# Shaping a nanobody against an anti-sigma factor antagonist

Our starting design is a nanobody whose binding loops rest on a mostly helical patch of an anti-sigma factor antagonist from Pseudomonadota. Every structure and outcome here is a computer prediction, not a measurement.

Target: MAMQINTSTAGDKAIIRLAGRFDFNDHRTFKMNYEPLLLLATVKTLEIDMEGIEYLDSSALGMMMLLRERSQAVGKTVVLSKPSSTVAQVLDIANFSKLFTITK

Starting nanobody: EVQLVESGGGLVQAGGSLRLSCAASGSFRFIALSRWYRQAPGKQRELVASIFSGGFTMYVDSVKGRFTISRDNAENTLYLQMNSLKPEDTAVYYCWDIEDLYRGVHYWGQGTQVTVSS

Folding the sequences together gives this model.
Amino acid sequence: MAMQINTSTAGDKAIIRLAGRFDFNDHRTFKMNYEPLLLLATVKTLEIDMEGIEYLDSSALGMMMLLRERSQAVGKTVVLSKPSSTVAQVLDIANFSKLFTITK
Amino acid sequence: EVQLVESGGGLVQAGGSLRLSCAASGSFRFIALSRWYRQAPGKQRELVASIFSGGFTMYVDSVKGRFTISRDNAENTLYLQMNSLKPEDTAVYYCWDIEDLYRGVHYWGQGTQVTVSS
Repeated sequence: MAMQINTSTAGDKAIIRLAGRFDFNDHRTFKMNYEPLLLLATVKTLEIDMEGIEYLDSSALGMMMLLRERSQAVGKTVVLSKPSSTVAQVLDIANFSKLFTITK
Repeated sequence: EVQLVESGGGLVQAGGSLRLSCAASGSFRFIALSRWYRQAPGKQRELVASIFSGGFTMYVDSVKGRFTISRDNAENTLYLQMNSLKPEDTAVYYCWDIEDLYRGVHYWGQGTQVTVSS
């Protein structure tokens, strides 16, 4: 299933909900959805909700790293939420547990 | 049977440069996630640099600005360019690559010695 993405805000949190296949083809779509959120002064935390993610490749991991770097540059943090057990193993291989707060 | 083979190590004076190469056997490709590690005498093996399929790179703080990880798809080779070498960089350097992120199957090279004299 191709990547589906939507965003919402509540208070000081923005939520980026991902579903389906997150891979190298999704670079522009992912960037277009997160960039406006980086401009919101009221948003302190970007949550990437991964509940619907079925697959992500190494390019997707790199895109999430870039988001983390850009968010830090403007004083915002990135949290990852609800990875499946399979996706969580991929995140662990990438050492993301040392770089992100990952919640269930 | 994937075999990763490092080359380019050796003895170098402090301030010098070395370029490490890692070649893979057969049809293996450096595509997903590739890394260089190092292990100094009496220490645990540590991550030095990573490169992701999108080209994003990461480095341990002690090598930032001095080392560059890269990949040449045409030659199917992973590189580590090491500049401004210090005696503290003395270690056996290993390449690492993962065949499949979901199966967790990964391979280590045999290592190449880098010795930096003061």

Numbering runs sequentially along each chain, without an antibody scheme. The nanobody's CDR1 hydrogen-bonds to target Ser58 and Ile93. CDR2 lies along the target helix bearing Leu61, Gly62 and Met65, while CDR3 reaches from target Tyr55 to Val90 and Ile93. All mutations are made in the binder, each round building on the best version so far, the working design.

## Round 1

Q: Phe52 rests on target Leu61, and Trp96 grazes target Ile93. Would adopting Phe52 to Thr with Trp96 to Phe improve our design?

A: No, it is a large predicted setback. No reliable binding pose emerges. Smaller side chains may cover the hydrophobic surface poorly, though we cannot blame either mutation alone.

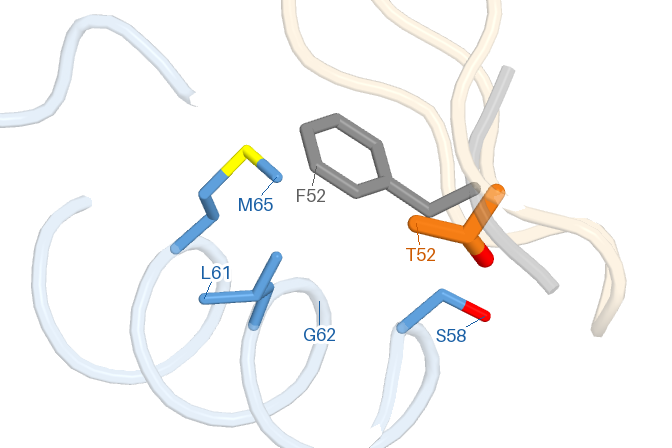
Phe52 to Thr near target Leu61, Gly62 and Met65, with the old side chain gray, the new one orange and target residues blue. In every panel, a dashed line is a polar contact in that particular model; the description keeps to bonds found in a majority of the models.

## Round 2

Q: Leu101 lies against target Asp57, Ser58 and Val90. How does Leu101 to Ile change binding?

A: It sharply erodes predicted binding, leaving the nanobody's placement uncertain. Isoleucine is similarly oily but branches nearer the backbone, so shape probably matters here.

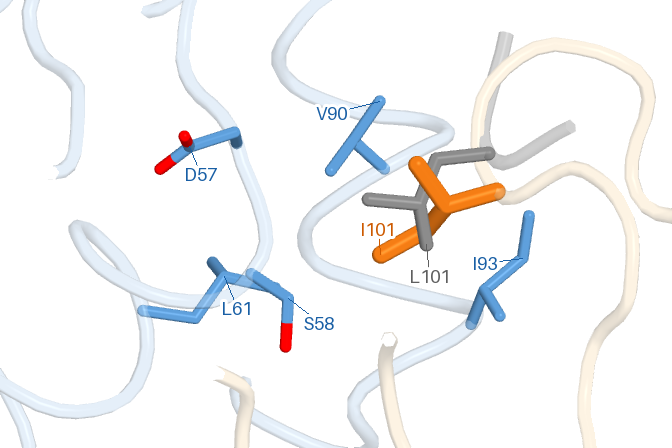
Leu101 to Ile beside target Asp57, Ser58 and Val90.

## Round 3

Q: Ser53 hydrogen-bonds to target Ser59 and, through its backbone, to target Ser58. Should we prioritize Ser53 to Gly?

A: Yes, predicted binding rises, and this becomes the working design. Gly53 keeps the bond to Ser58 and gives up those to Ser59. Removing the side chain may let the loop settle closer to the helix.

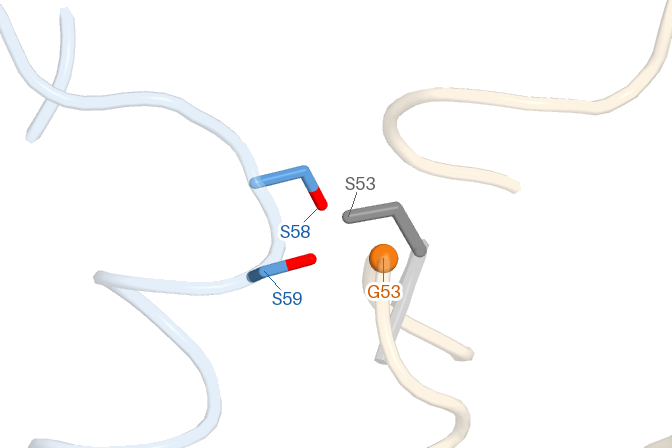
Ser53 to Gly beside target Ser58 and Ser59.

## Round 4

Q: Gly54's backbone hydrogen-bonds to target Ser59, and Leu101 now touches target Leu61 alongside its earlier partners. Would Gly54 to Asp with Leu101 to Ser be an improvement?

A: No, the prediction is a major setback, with no dependable pose. Serine may leave the hydrophobic patch uncovered, or aspartate may strain the loop.

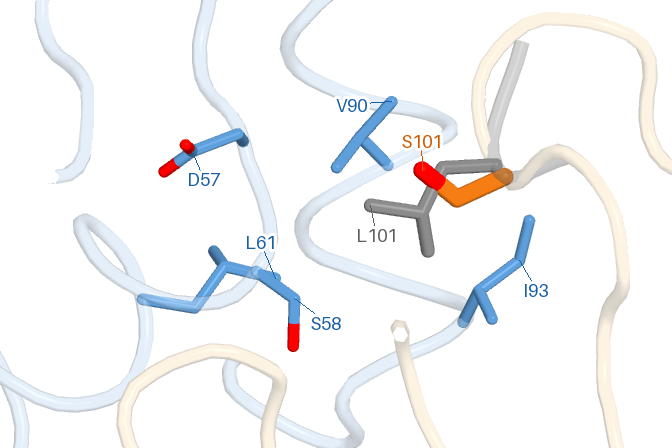
Leu101 to Ser, overlaid on the earlier design's pose, near target Leu61 and Val90.

## Round 5

Q: Leu101 nestles among target Asp57, Ser58, Leu61 and Val90. What does Leu101 to Gln do to binding?

A: It greatly weakens modelled binding, and no convincing complex forms. A polar amide likely fares badly beside leucine and valine, whose side chains offer no hydrogen bonds.

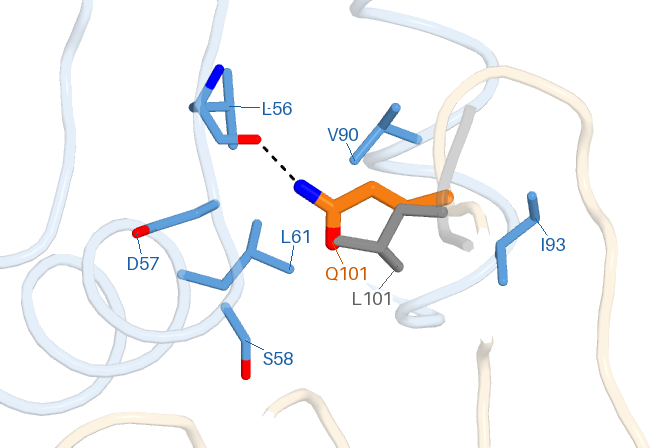
Leu101 to Gln among target Asp57, Leu61 and Val90.

## Round 6

Q: Phe52 now contacts target Leu61, Gly62, Met65 and Phe96; Phe56 contacts target Gly62, Met65, Leu66 and Glu69. Do Phe52 to Tyr and Phe56 to Tyr together deserve priority?

A: Not particularly: predicted binding is about the same, so the working design stays. Tyr56 hydrogen-bonds to Glu69, but Tyr52 loses Phe96, and binder Tyr102 stops packing against target Leu56. Gains and losses may cancel.

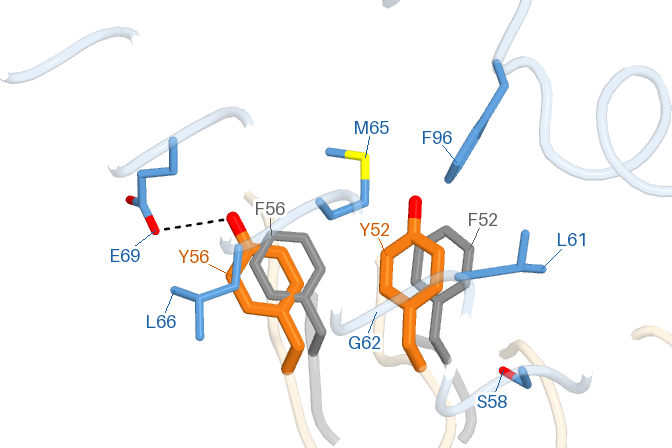
Phe52 to Tyr and Phe56 to Tyr near target Met65, Glu69 and Phe96.

## Round 7

Q: Ile98 leans on target Ile93. Would trading the working design for the Ile98 to Leu variant help?

A: No, it is a computed setback. Leu98 still meets Ile93, and binder Gly53 gains a backbone hydrogen bond to target Ser59. However, binder Arg35 loses its bond to Ile93, while binder Phe52 and Phe56 lose target Phe96 and Glu69, respectively. The altered branching may nudge the whole interface.

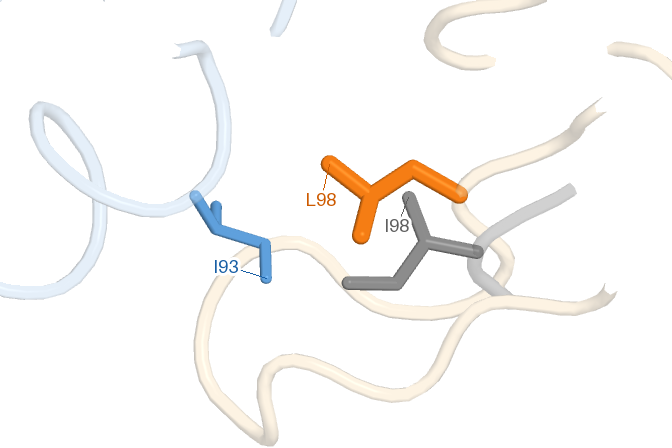
Ile98 to Leu beside target Ile93.

## Round 8

Q: Gly54 bonds through its backbone to target Ser59, while Leu101 meets target Asp57, Ser58, Leu61 and Val90. How does Gly54 to Arg with Leu101 to Tyr affect binding?

A: Predicted binding drops steeply, and the pose is unresolved. Either larger side chain could crowd the interface.

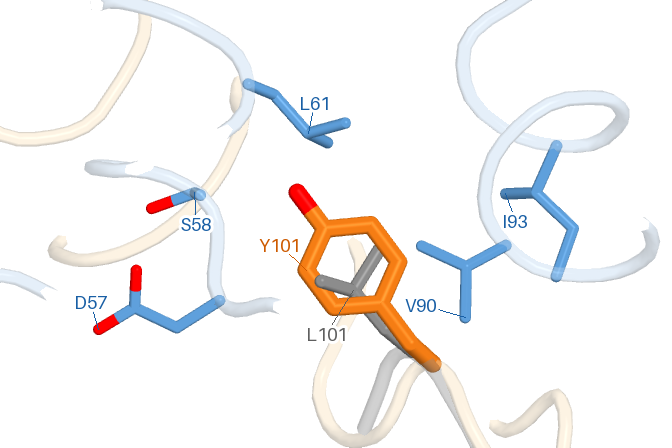
Leu101 to Tyr near target Ser58, Leu61 and Val90.

## Round 9

Q: Arg35 hydrogen-bonds to the backbone of target Ile93, and Met58 touches target Met65. Should Arg35 to Lys with Met58 to Tyr be a priority?

A: Yes, predicted binding rises greatly, and both mutations carry forward. Lys35 keeps the Ile93 bond and adds another to target Asn95, while Tyr58 spans target Met65 and Leu99. Binder Leu47 also meets Asn95, binder Gly53 bonds to target Ser59, and binder Phe56 exchanges target Met65 and Glu69 for Met63. Better polar anchoring and broader packing may both contribute, but neither mutation is tested alone.

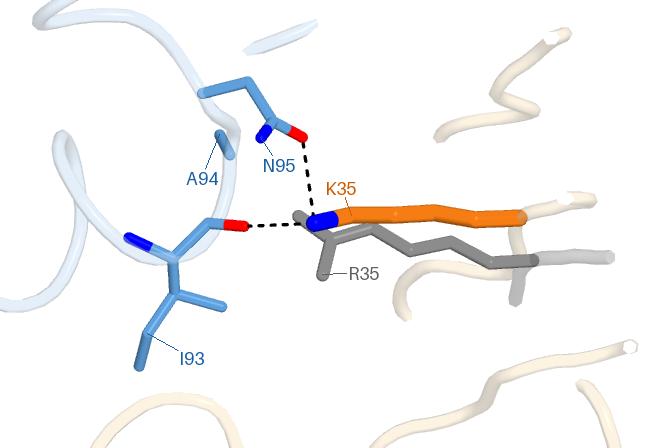
Arg35 to Lys beside target Ile93, Ala94 and Asn95.

## Round 10

Q: Trp96 now presses against target Ile93. Would switching to the Trp96 to Ser variant improve things?

A: No, we expect a setback. Ser96 makes no lasting contact with the target, probably because it is too short to cover Ile93.

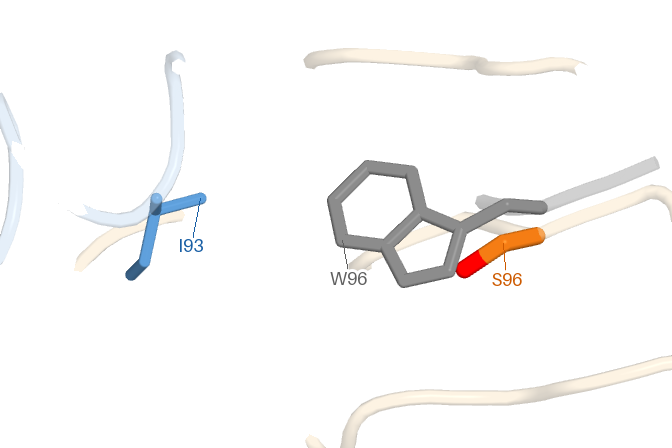
Trp96 to Ser near target Ile93.

## Round 11

Q: Phe52 sits among target Leu61, Gly62, Met65 and Phe96. Briefly, how does Phe52 to Trp change binding?

A: It severely erodes predicted binding. Trp52 keeps those partners and adds target Ala94, but binder Gly53 and Gly54 lose their backbone bonds to target Ser59, and binder Leu101 loses Leu61. The larger ring may prop the surfaces apart.

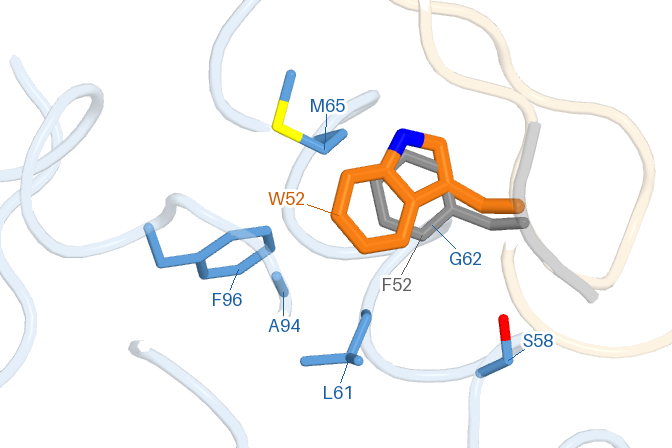
Phe52 to Trp among target Leu61, Met65, Ala94 and Phe96.

## Round 12

Q: With Phe52 in that same pocket of target Leu61, Gly62, Met65 and Phe96, should we prioritize Phe52 to His?

A: No, computed binding falls a long way. His52 retains only Met65, and binder Leu101 loses Leu61. A smaller, more polar ring likely fills this oily site poorly.

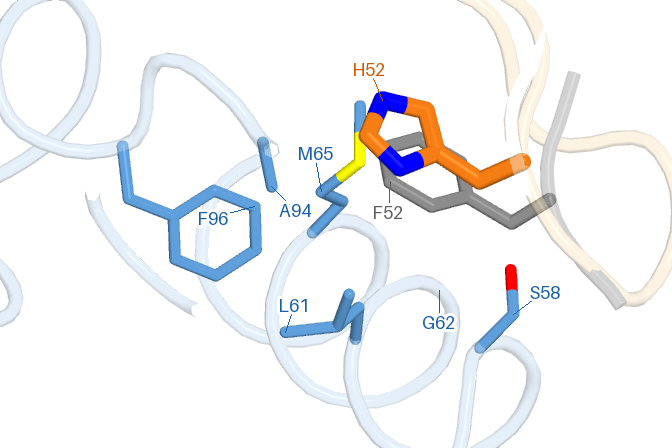
Phe52 to His near target Leu61, Met65 and Phe96.

## Round 13

Q: Tyr58 covers target Met65 and Leu99. Would Tyr58 to Arg improve on the working design?

A: No, it is a large modelled setback. Arg58 reaches the same partners, but binder Leu47 loses target Asn95 and binder Leu101 loses target Leu61. A flexible, charged chain may be a poor substitute for a ring here, especially with target Arg68 nearby.

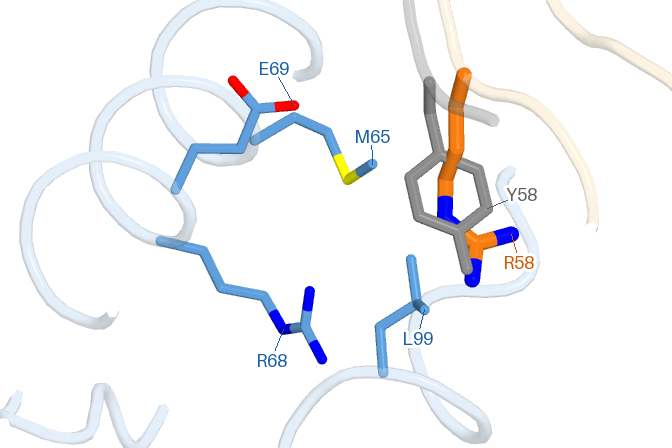
Tyr58 to Arg near target Met65, Arg68, Glu69 and Leu99.

## Round 14

Q: Phe52 touches target Leu61, Gly62, Met65 and Phe96, and Ile98 touches target Ile93. What happens to binding with Phe52 to Arg plus Ile98 to Arg?

A: It is predicted to weaken drastically, with no trustworthy pose. Burying charge against hydrophobic surface is probably costly, although we cannot separate the two mutations.

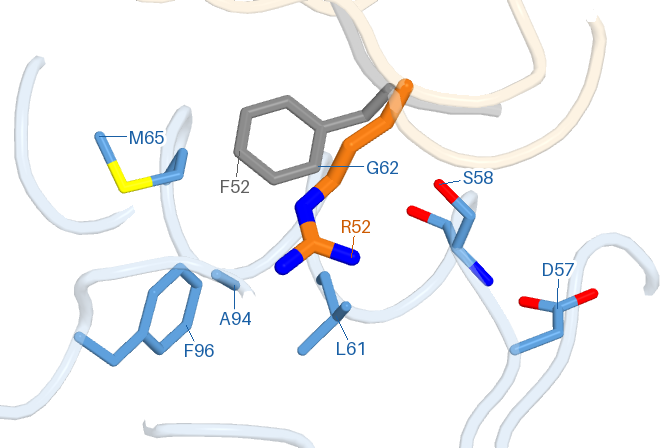
Phe52 to Arg, overlaid on the earlier design's pose, near target Leu61, Met65 and Phe96.

## Round 15

Q: Phe56 lies over target Gly62, Met63 and Leu66. Is Phe56 to Val worth prioritizing?

A: Yes, expected binding rises, and Val56 joins the working design. It keeps Gly62 and Leu66 but drops Met63, and binder Gly53 loses its bond to target Ser59. These contacts do not explain the gain; perhaps a compact side chain fits the helix more easily.

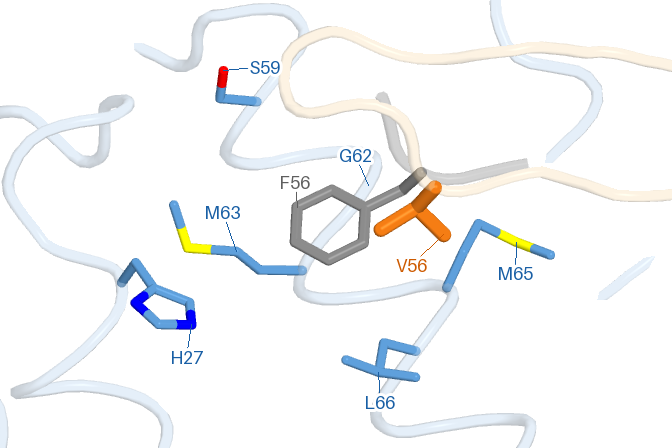
Phe56 to Val beside target Gly62, Met63 and Leu66.

## Round 16

Q: Ala32 hydrogen-bonds through its backbone to target Ser58. Would adopting Ala32 to Ser be a step forward?

A: No, the prediction is a sideways move, so alanine stays. Ser32 makes the same backbone bond, and its hydroxyl appears to add little.

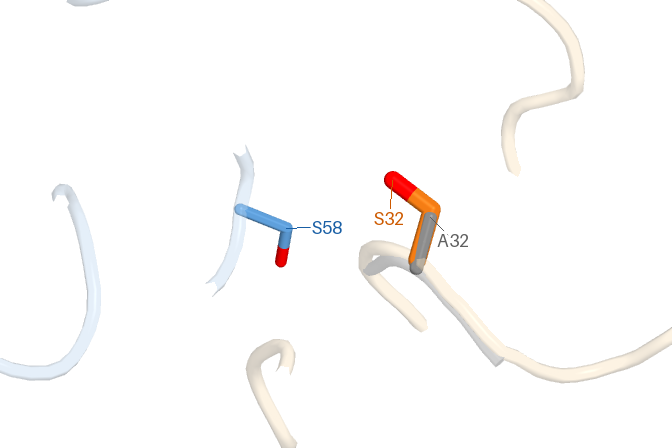
Ala32 to Ser beside target Ser58.

## What this target wants

The best design combines Arg35 to Lys, Ser53 to Gly, Phe56 to Val and Met58 to Tyr, and is predicted to bind far better than the start.

Final nanobody: EVQLVESGGGLVQAGGSLRLSCAASGSFRFIALSKWYRQAPGKQRELVASIFGGGVTYYVDSVKGRFTISRDNAENTLYLQMNSLKPEDTAVYYCWDIEDLYRGVHYWGQGTQVTVSS

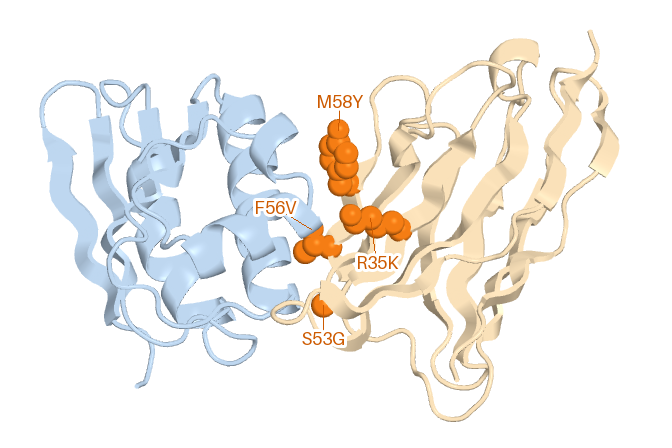
The final complex, with the target pale blue, the binder pale orange and side chains that differ from the start as orange spheres.

The predictions favor closely fitted hydrophobic side chains at the center: binder Phe52 against target Leu61, Met65 and Phe96, binder Leu101 against target Leu61 and Val90, and binder Trp96 and Ile98 over target Ile93. Tyrosine at 52 is tolerated, at least alongside Tyr56. Binder Tyr102 covers target Tyr55, Thr86 and Val90, though no alternative is tested.

Around that center, they favor a binder with glycine at 53, compact valine at 56, and the pairing of hydrogen-bonding Lys35 with aromatic Tyr58. They disfavor tryptophan or histidine at 52, arginine at 58, serine at 96 and glutamine at 101. Even exchanging leucine and isoleucine at 98 or 101 lowers predicted binding, which suggests that shape matters here as well as hydrophobicity.